Mutating a minibinder against a Clonostachys SMP-30-like protein

The target is an SMP-30/Gluconolactonase/LRE-like region domain-containing protein from Clonostachys.

Target sequence: MRFTSFTHMISLAALARVQAKPFPQDGDLNLPTHTVASVNQAGSWLENLAVRPNGDLLVTMMVPDSTLYHVQSPGSANAQLVPLYKFPNATGLVGITELGNDRFAVNMHNFSSFVTPVADTGAVWEISFSNTHKDDFTARKVTVIKGAGFLNGMTPFTTKNNKSPKCKAETSLIVADSYAGVIRRVDLSTGTYETILDAPELKPGADSPFGVNGVHVRGDHLYFTNTALRALYRIAIDSSGFPLKNAAVEVLLSLPDIAIIDDFAFDKKGNIWAAASSNNTVLVIYKNGGSKEYSTYKSAAGEITSLALGGVTATAFGKGGDSHTLFASTSGASAFPVNGTATEPGKVVAVDLSSVL

Starting binder sequence: MELSDLELAKLFLGFMRFDKKAEEYKEVLKEAKEDKNTRRLIYMKINNHPQIKKRYEEFKKKHPDLDPDESLIKMLEEFVELIEEAEK

Modelled complex:
């Protein structure tokens, strides 16, 4: 099989090392980037982001505190990261996802250190904006997940049929727990929760405590990254968002030279744009680029020796006037400093997709 | 660029929490002793930082009777001692 993802992956993976000098890769896109806004606080870590219907961004900070930032008009020259809300009883935010109708779920912990969440403080909150042209919002705690290790990537699932005679549609959250190595489900209306997937492909490894990281639903599948195992996976789900009985986890792409693959986003064609945090790059993983879906990729933007996407953590597509822009959150390479020493504050970066969309 | 032993100790123990006192680094050391996930994160940092990786490999060679976790903890103890001495 000449076009197997294994052959292509071995060639690219063998040359793309976190500790190694940059090497040229045929077909790198080298898309233009610019800084949208920076936190302007040394050691700050922006972990994830979401896009409001009006095009504004919401950005979660994991370090040094639990601030949710708002970026108005992120395509403008004067965009700024403005504190919107600092969550009580938490020291850092992690995942965020859009729920529809200008509502968002955010997860968080109270950390005794950046590495170890305080037991039973893993929380999920909902943020609801009252008007898409204003910043007025309400916040409510949905639940505290007892036994949560490290809540991370999060995505909604809304049922396609109404099995409750009293509800039209029900939305649940699918939440990665990176330390426990499971995927959890939270009922938004009741705050109840359960583990819906516990499989080897979700687990931490010997050299990283972060197993499953990004999670997203597309079509009939749940897609996820595993940081420790350095791969992209999917599993089939039913119409209620549960893994099909006896469904196997499919390995889509192995990325052995990417020490931290983090969150990702789908474009309209179904390609995956993933944060390769350890490599300061955004990858594009093609739905239809090889012998199997999601079996080939290119570096789309950034470079391991550059802070332009330093420690990129998540990606999200712009809306409206920013529909040709991929926004990214960064940690400033604080985990893996450029050339061993160089870091910067967390920031939001725009990647210009005009030449490829 | 080579970092001094003290600079390496602070970088290694103070991930995202630079400029800490020795007492705060002792809490990191205690966490590393007690928590497998903390040790896993430290190994991730070692494997992706050439100067720290070199120091850890040299340390393991000097202490061939220790397993990897014991070697890690002993090296971290020495780093905390460097920081304590620098504060005097």
């Amino acid at each position: 099989m000449r076009f197997t993802s294994f052959t292509h992956m071995i060639s690219l993976a063998a040359l793309a090392r976190v500790q190694a000098k940059p090497f040229p890769q045929d077909g790198d896109l080298n898309l233009p980037t610019h800084t949208v806004a920076s936190v302007n606080q040394a050691g700050s870590w922006l972990e994830n982001l979401a896009v409001r219907p009006n095009g504004d961004l919401l950005v979660t900070m994991m370090v040094p505190d639990s601030t949710l930032y708002h970026v108005q008009s992120p395509g403008s020259a004067n965009a700024q990261l403005v504190p919107l809300y600092k969550f009580p009883n938490a020291t850092g935010l992690v995942g965020i996802t859009e729920l529809g109708n200008d509502r968002f779920a955010v997860n968080m912990h109270n950390f005794s250190s950046f590495v170890t969440p305080v037991a039973d403080t893993g929380a999920v909150w909902e943020i609801s904006f009252s008007n898409t042209h204003k910043d007025d919002f309400t916040a409510r705690k949905v639940t505290v997940i007892k036994g949560a290790g490290f809540l991370n990537g999060m995505t909604p699932f809304t049922t396609k049929n109404n099995k409750s005679p009293k509800c039209k549609a029900e939305t649940s959250l699918i939440v990665a727990d990176s330390y426990a190595g499971v995927i959890r489900r939270v009922d938004l209306s009741t705050g109840t929760y359960e583990t819906i997937l516990d499989a080897p492909e979700l687990k931490p490894g010997a050299d990283s405590p972060f197993g499953v990281n990004g999670v997203h639903v597309r079509g009939d599948h749940l897609y996820f990254t595993n940081t420790a195992l350095r791969a992209l996976y999917r599993i089939a789900i039913d119409s209620s968002g549960f893994p099909l009985k006896n469904a196997a986890v499919e390995v889509l792409l192995s990325l052995p030279d990417i020490a931290i693959i983090d969150d990702f986003a789908f474009d309209k064609k179904g390609n995956i744009w993933a944060a390769a945090s350890s490599n300061n790059t955004v990858l594009v993983i093609y739905k239809n680029g090889g012998s199997k879906e999601y079996s080939t990729y290119k570096s789309a933007a950034g470079e391991i020796t550059s802070l332009a996407l330093g420690g990129v953590t998540a990606t999200a597509f712009g809306k409206g006037g920013d529909s040709h822009t991929l926004f990214a959150s960064t940690s400033g390479a604080s985990a893996f400093p450029v050339n061993g020493t160089a870091t910067e504050p967390g920031k939001v970066v725009a990647v210009d997709l005009s030449s490829v969309l | 660029m080579e970092l001094s032993d003290l600079e390496l100790a602070k970088l290694f123990l103070g991930f995202m929490r630079f400029d800490k006192k020795a007492e705060e680094y002792k809490e990191v050391l205690k966490e590393a002793k007690e928590d497998k996930n903390t040790r896993r994160l430290i190994y991730m940092k070692i494997n992706n930082h050439p100067q720290i990786k070199k120091r850890y490999e040299e340390f393991k060679k000097k202490h061939p009777d220790l397993d990897p976790d014991e070697s890690l903890i002993k090296m971290l103890e020495e780093f905390v001692e460097l920081i304590e001495e620098a504060e005097k």

All structures and outcomes here come from computational predictions of the binding interface, not from measurements.

The first candidate carries P68R in the binder's fifth helix, where Pro68 makes no lasting target contact. Predicted binding is stronger. Arg68 forms a salt bridge with the target's Asp207, suggesting that a long, positive side chain suits this acidic loop residue. This becomes the parent sequence, the base for further mutations.

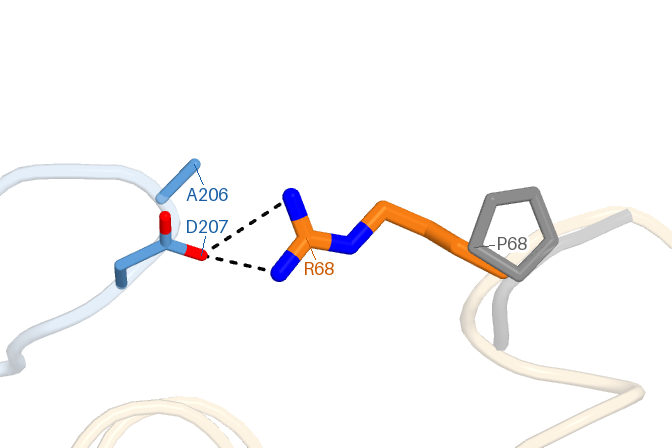
P68R beside target Ala206 and Asp207, with the old side chain gray, the new one orange and target residues blue. Dashes in these pictures mark polar contacts in a single prediction; the text goes by what most predictions agree on, which may be fewer bonds.

E27S/R68L changes Glu27, which grazes target Ser113 from helix 2, and the salt-bridging Arg68. The candidate underperforms by a wide margin in silico. Ser27 hydrogen-bonds to Ser113, but Leu68 loses hold of the target and binder Met44 sheds contacts too. The missing charge pair is the likeliest cause, and the parent sequence keeps Glu27 and Arg68.

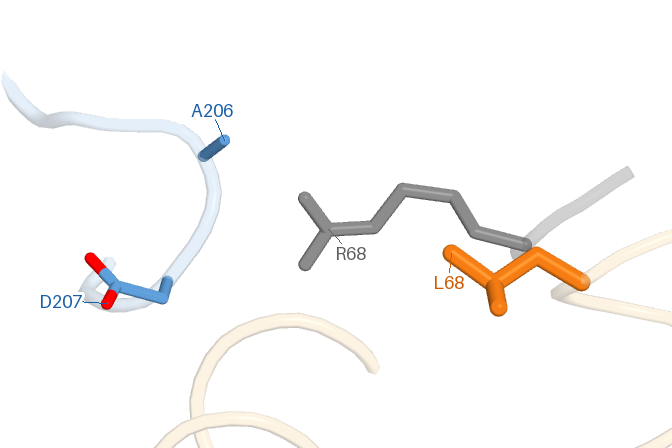
R68L with target Ala206 and Asp207.

K45M replaces a helix 3 lysine that brushes target Ser334, Ala335 and Phe336. Predicted binding hardly moves, so the mutation is dropped. Met45 only skims target Phe114 and Ala335, apparently burying too little surface to benefit from being nonpolar.

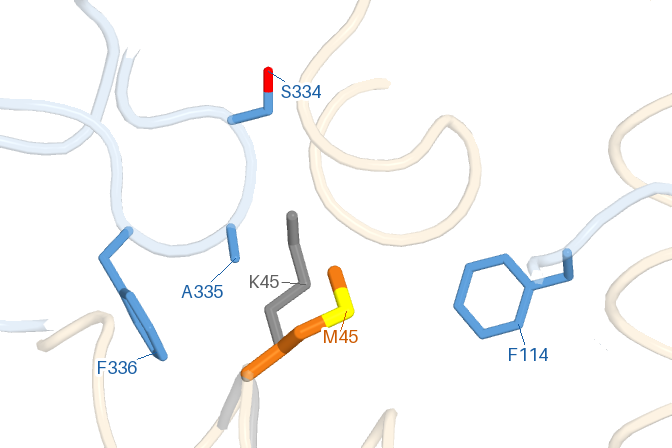
K45M near target Phe114, Ser334, Ala335 and Phe336.

In F12L/L41F, Phe12 of helix 1 has no regular target partner, while Leu41 of helix 3 rests against target Phe114, Pro209 and Phe210. The pair outperforms the parent sequence in silico and is carried forward. Leu12 stays off the interface, whereas Phe41 keeps the leucine's partners and adds target Val115. The larger ring plausibly fills this hydrophobic patch better, though neither mutation is tested alone.

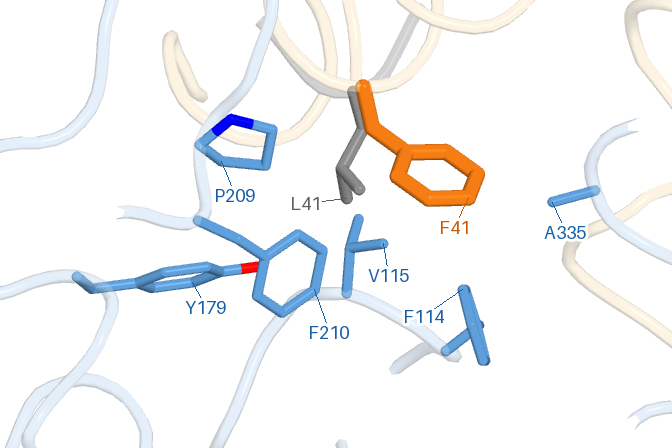
L41F among target Phe114, Val115, Pro209 and Phe210.

R17N/E31G alters Arg17, a loop residue without a stable target contact, and Glu31, which hydrogen-bonds to target Ser113 from helix 2. The result is level in silico, and the parent sequence stands. Neither new residue engages the target, so that hydrogen bond seems dispensable, perhaps because water can replace it.

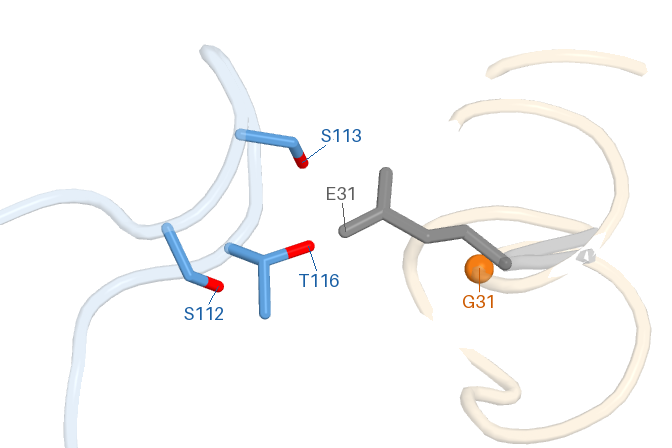
E31G beside target Ser112, Ser113 and Thr116.

K45F/N48V changes two helix 3 residues: Lys45, now hydrogen-bonded to the backbone of target Ala335, and Asn48, which lies against target Phe336. Predicted binding is weaker, and both are discarded. Val48 still meets Phe336, but Phe45 cannot supply the side-chain hydrogen bond. The binder also shifts, and its Met44 leaves Phe336. Since K45M was tolerated earlier, the ring's bulk or valine's poor fit in a helix may matter more than losing lysine.

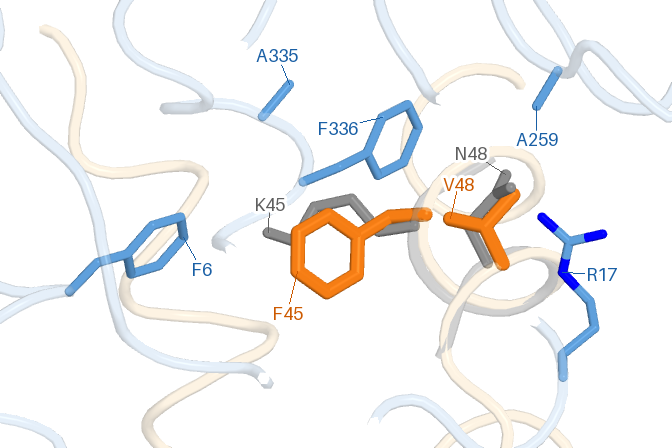
K45F/N48V near target Ala335 and Phe336, with the old binder overlaid on the new pose.

N48H alone revisits the asparagine against target Phe336. It neither improves nor impairs predicted binding and is not kept. His48 preserves that contact and adds a hydrogen bond to target Arg230, which may only repay the cost of stripping water from both groups.

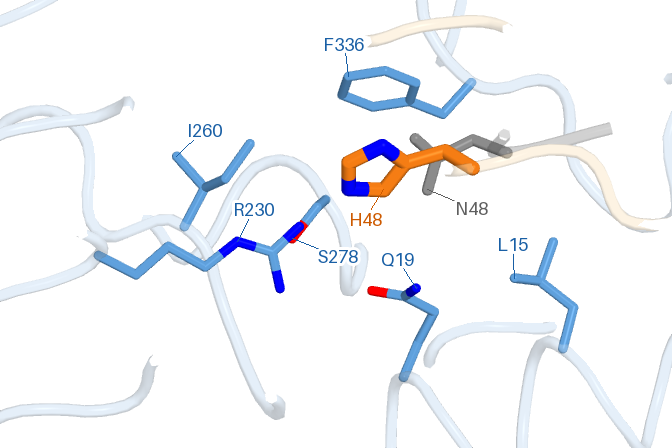
N48H with target Arg230 and Phe336.

M16I/Y43L swaps loop residue Met16, which touches target Phe114, and Tyr43 of helix 3, which leans on target Asp207. In silico the candidate ties with the parent sequence, which stays. Ile16 lies against target Gly43, Trp45, Val63 and Ser334 instead, seemingly an even trade, and Leu43 maintains the Asp207 contact without a ring.

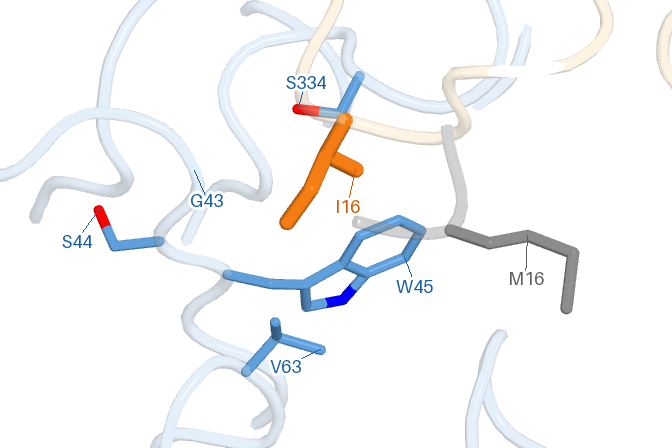
M16I near target Gly43, Trp45, Val63 and Ser334, with the old binder overlaid on the new pose.

F41N/Y43F replaces Phe41, nestled among target Phe114, Val115, Pro209 and Phe210, and removes the hydroxyl from Tyr43 beside target Asp207. This is predicted to impair binding severely and is rejected. No reliable bound arrangement emerges, so there are no new contacts to read. A small polar asparagine facing a hydrophobic patch is a likelier culprit than the conservative change at position 43.

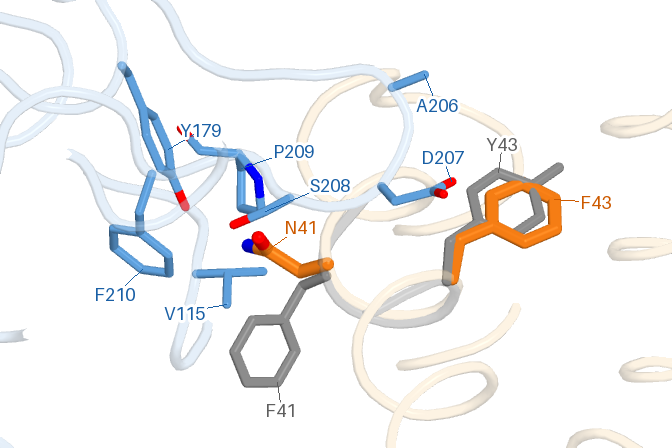
F41N/Y43F overlaid on the earlier pose, near target Val115, Asp207, Pro209 and Phe210.

F18R/Y43W mutates Phe18, a loop residue with no consistent target partner, and again the tyrosine against target Asp207. Predicted binding is much the same, and neither mutation is retained. Arg18 meets target Pro64 and hydrogen-bonds to its backbone, but Trp43 makes only glancing contact, and binder Thr38 loses its hydrogen bond to target Thr116. Gains and losses may cancel.

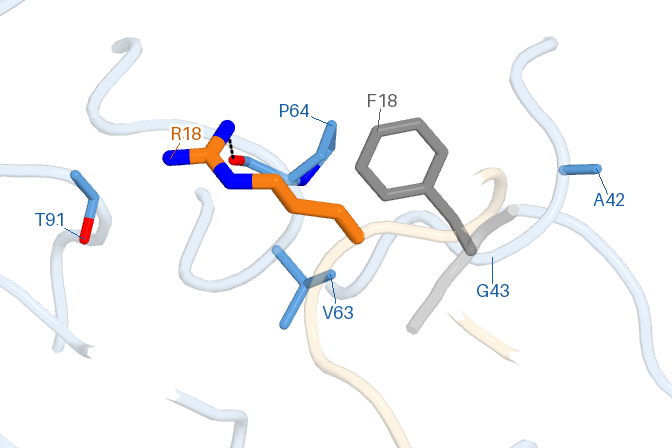
F18R near target Val63 and Pro64.

M16L changes only the loop methionine that touches target Phe114. It makes no clear difference in silico, leaving the parent sequence in place. Like isoleucine, Leu16 settles against target Gly43, Trp45, Val63 and Ser334, again suggesting that nonpolar contact there brings little net benefit.

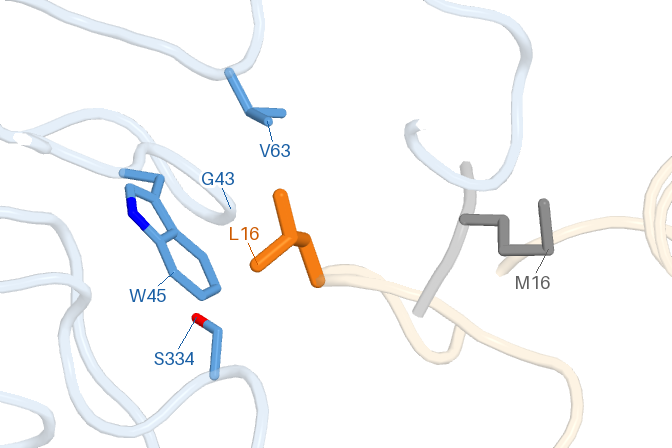
M16L near target Gly43, Trp45, Val63 and Ser334, with the old binder overlaid on the new pose.

L11I/M16G removes that same methionine side chain and changes Leu11, which rests on target Thr341 from helix 1. The combination is predicted to improve binding and joins the parent sequence. Ile11 contacts target Pro337, while Gly16 lightly touches target Ala42, Gly43, Ser334 and Thr343. Binder Glu31 also gains a hydrogen bond to target Ser112. Glycine may let the loop relax, or isoleucine may fit better, but their contributions cannot be separated.

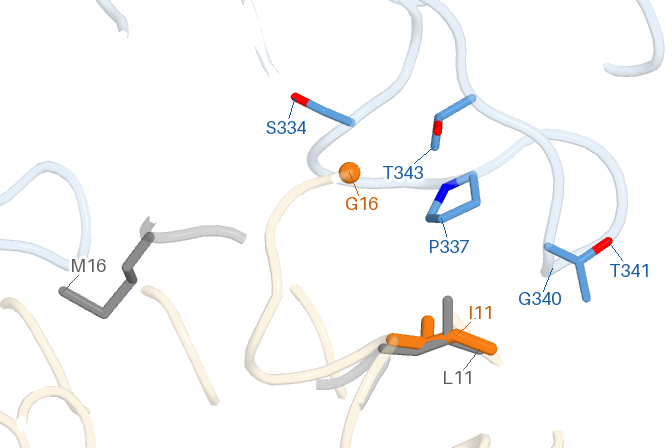
L11I/M16G near target Ser334, Pro337, Thr341 and Thr343, with the old binder overlaid on the new pose.

R40I replaces a helix 3 arginine that hydrogen-bonds to the backbone of target Gly205 and lies along Ser208 and Pro209. Predicted binding holds steady, and the mutation is set aside. Ile40 covers target Asp207, Ser208 and Pro209, so nonpolar packing appears able to stand in for the hydrogen bond.

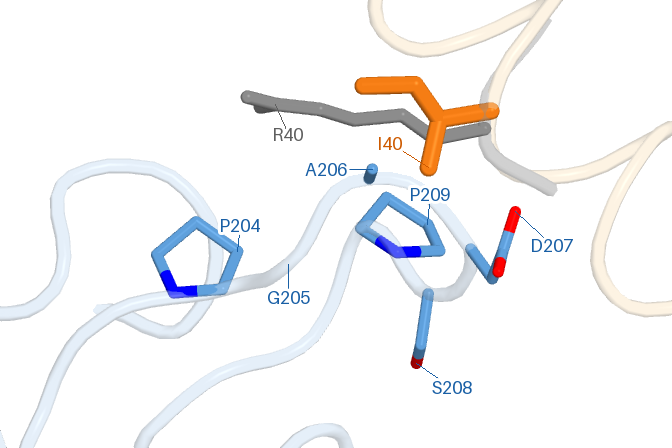
R40I along the target loop from Pro204 to Pro209.

T38L/H49Q changes two hydrogen-bonding residues. Thr38 in helix 3 bonds to target Thr116 and touches Phe114, while loop residue His49 bonds to the backbone of target Gly340. The candidate underperforms in silico and goes no further. Leu38 and Gln49 merely brush Thr116 and Gly340, respectively, and new hydrogen bonds from binder Gly16 apparently fail to compensate. Either mutation could be responsible.

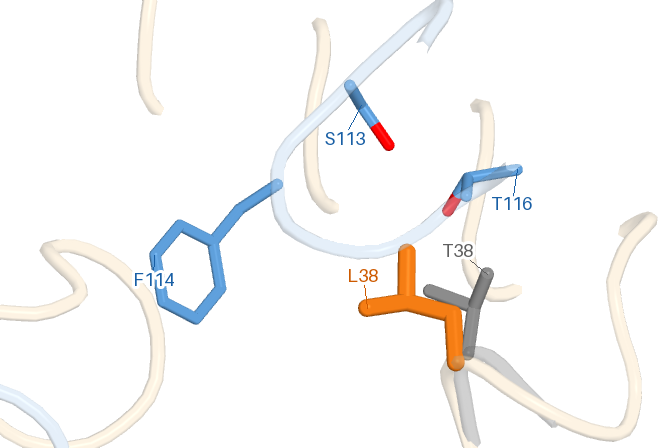
T38L beside target Ser113, Phe114 and Thr116.

I42L reshapes a helix 3 side chain that sits against target Phe114. Predicted binding is essentially unchanged, so isoleucine stays. Leu42 makes looser contact with the ring, suggesting that close packing here is secondary.

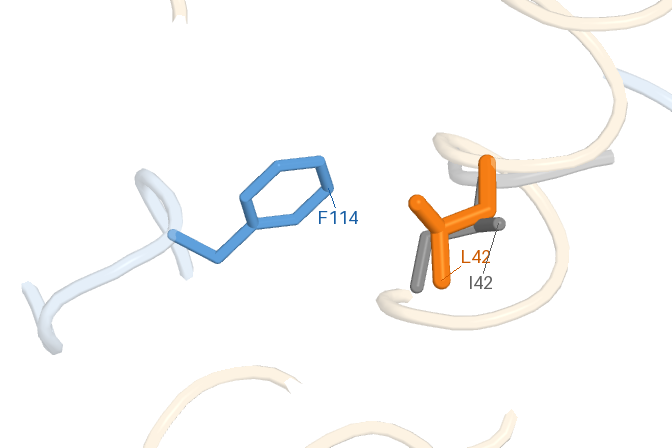
I42L next to target Phe114.

D35Q/M44N alters Asp35, a loop residue just reaching target Thr116, and Met44 in helix 3, which contacts target Ser208, Phe210, Ile260 and Phe336 and shares a backbone hydrogen bond with Asp207. Predicted binding weakens, and the pair is dropped. Gln35 settles against Thr116, but Asn44 retains only Ser208 and Phe336. A short polar side chain probably cannot span the hydrophobic residues that methionine reaches, although D35Q may also contribute.

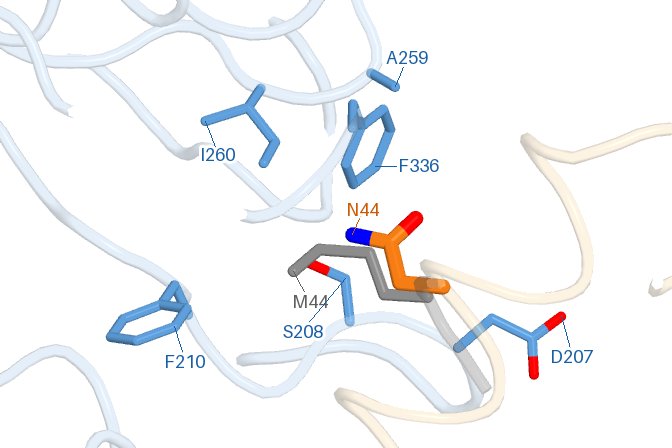
M44N among target Asp207, Ser208, Phe210, Ile260 and Phe336.

The best design overall carries L11I/F12L/M16G/L41F/P68R. It far outperforms the starting binder in silico, and its interface is predicted with confidence.

Final binder sequence: MELSDLELAKILLGFGRFDKKAEEYKEVLKEAKEDKNTRRFIYMKINNHPQIKKRYEEFKKKHPDLDRDESLIKMLEEFVELIEEAEK

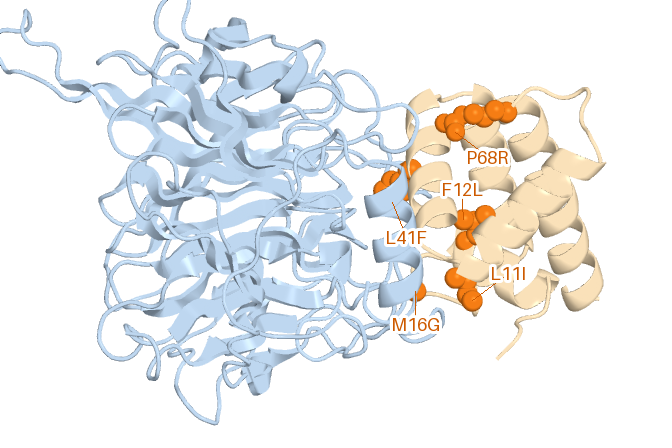
The final complex, with the target pale blue, the binder pale orange and side chains that differ from the start as orange spheres.

The predictions favor a binder whose third helix lays large hydrophobic side chains against the target's loops: phenylalanine at position 41 for target Phe114, Pro209 and Phe210, and methionine at 44 for target Phe210, Ile260 and Phe336. They also favor arginine at 68 to pair with target Asp207, the only gain traced to a single mutation. Around this core, the preferred binder has Ile11 together with Gly16, and keeps Thr38 and His49 as hydrogen-bonding partners for target Thr116 and Gly340.

The changes to avoid, all inferred from paired mutations, are small polar residues at binder positions 41 or 44, loss of the positive charge at 68, and the combinations K45F/N48V and T38L/H49Q. Binder positions 17, 18, 31, 40, 42 and 43 look more forgiving, and an extra peripheral hydrogen bond does not by itself strengthen predicted binding.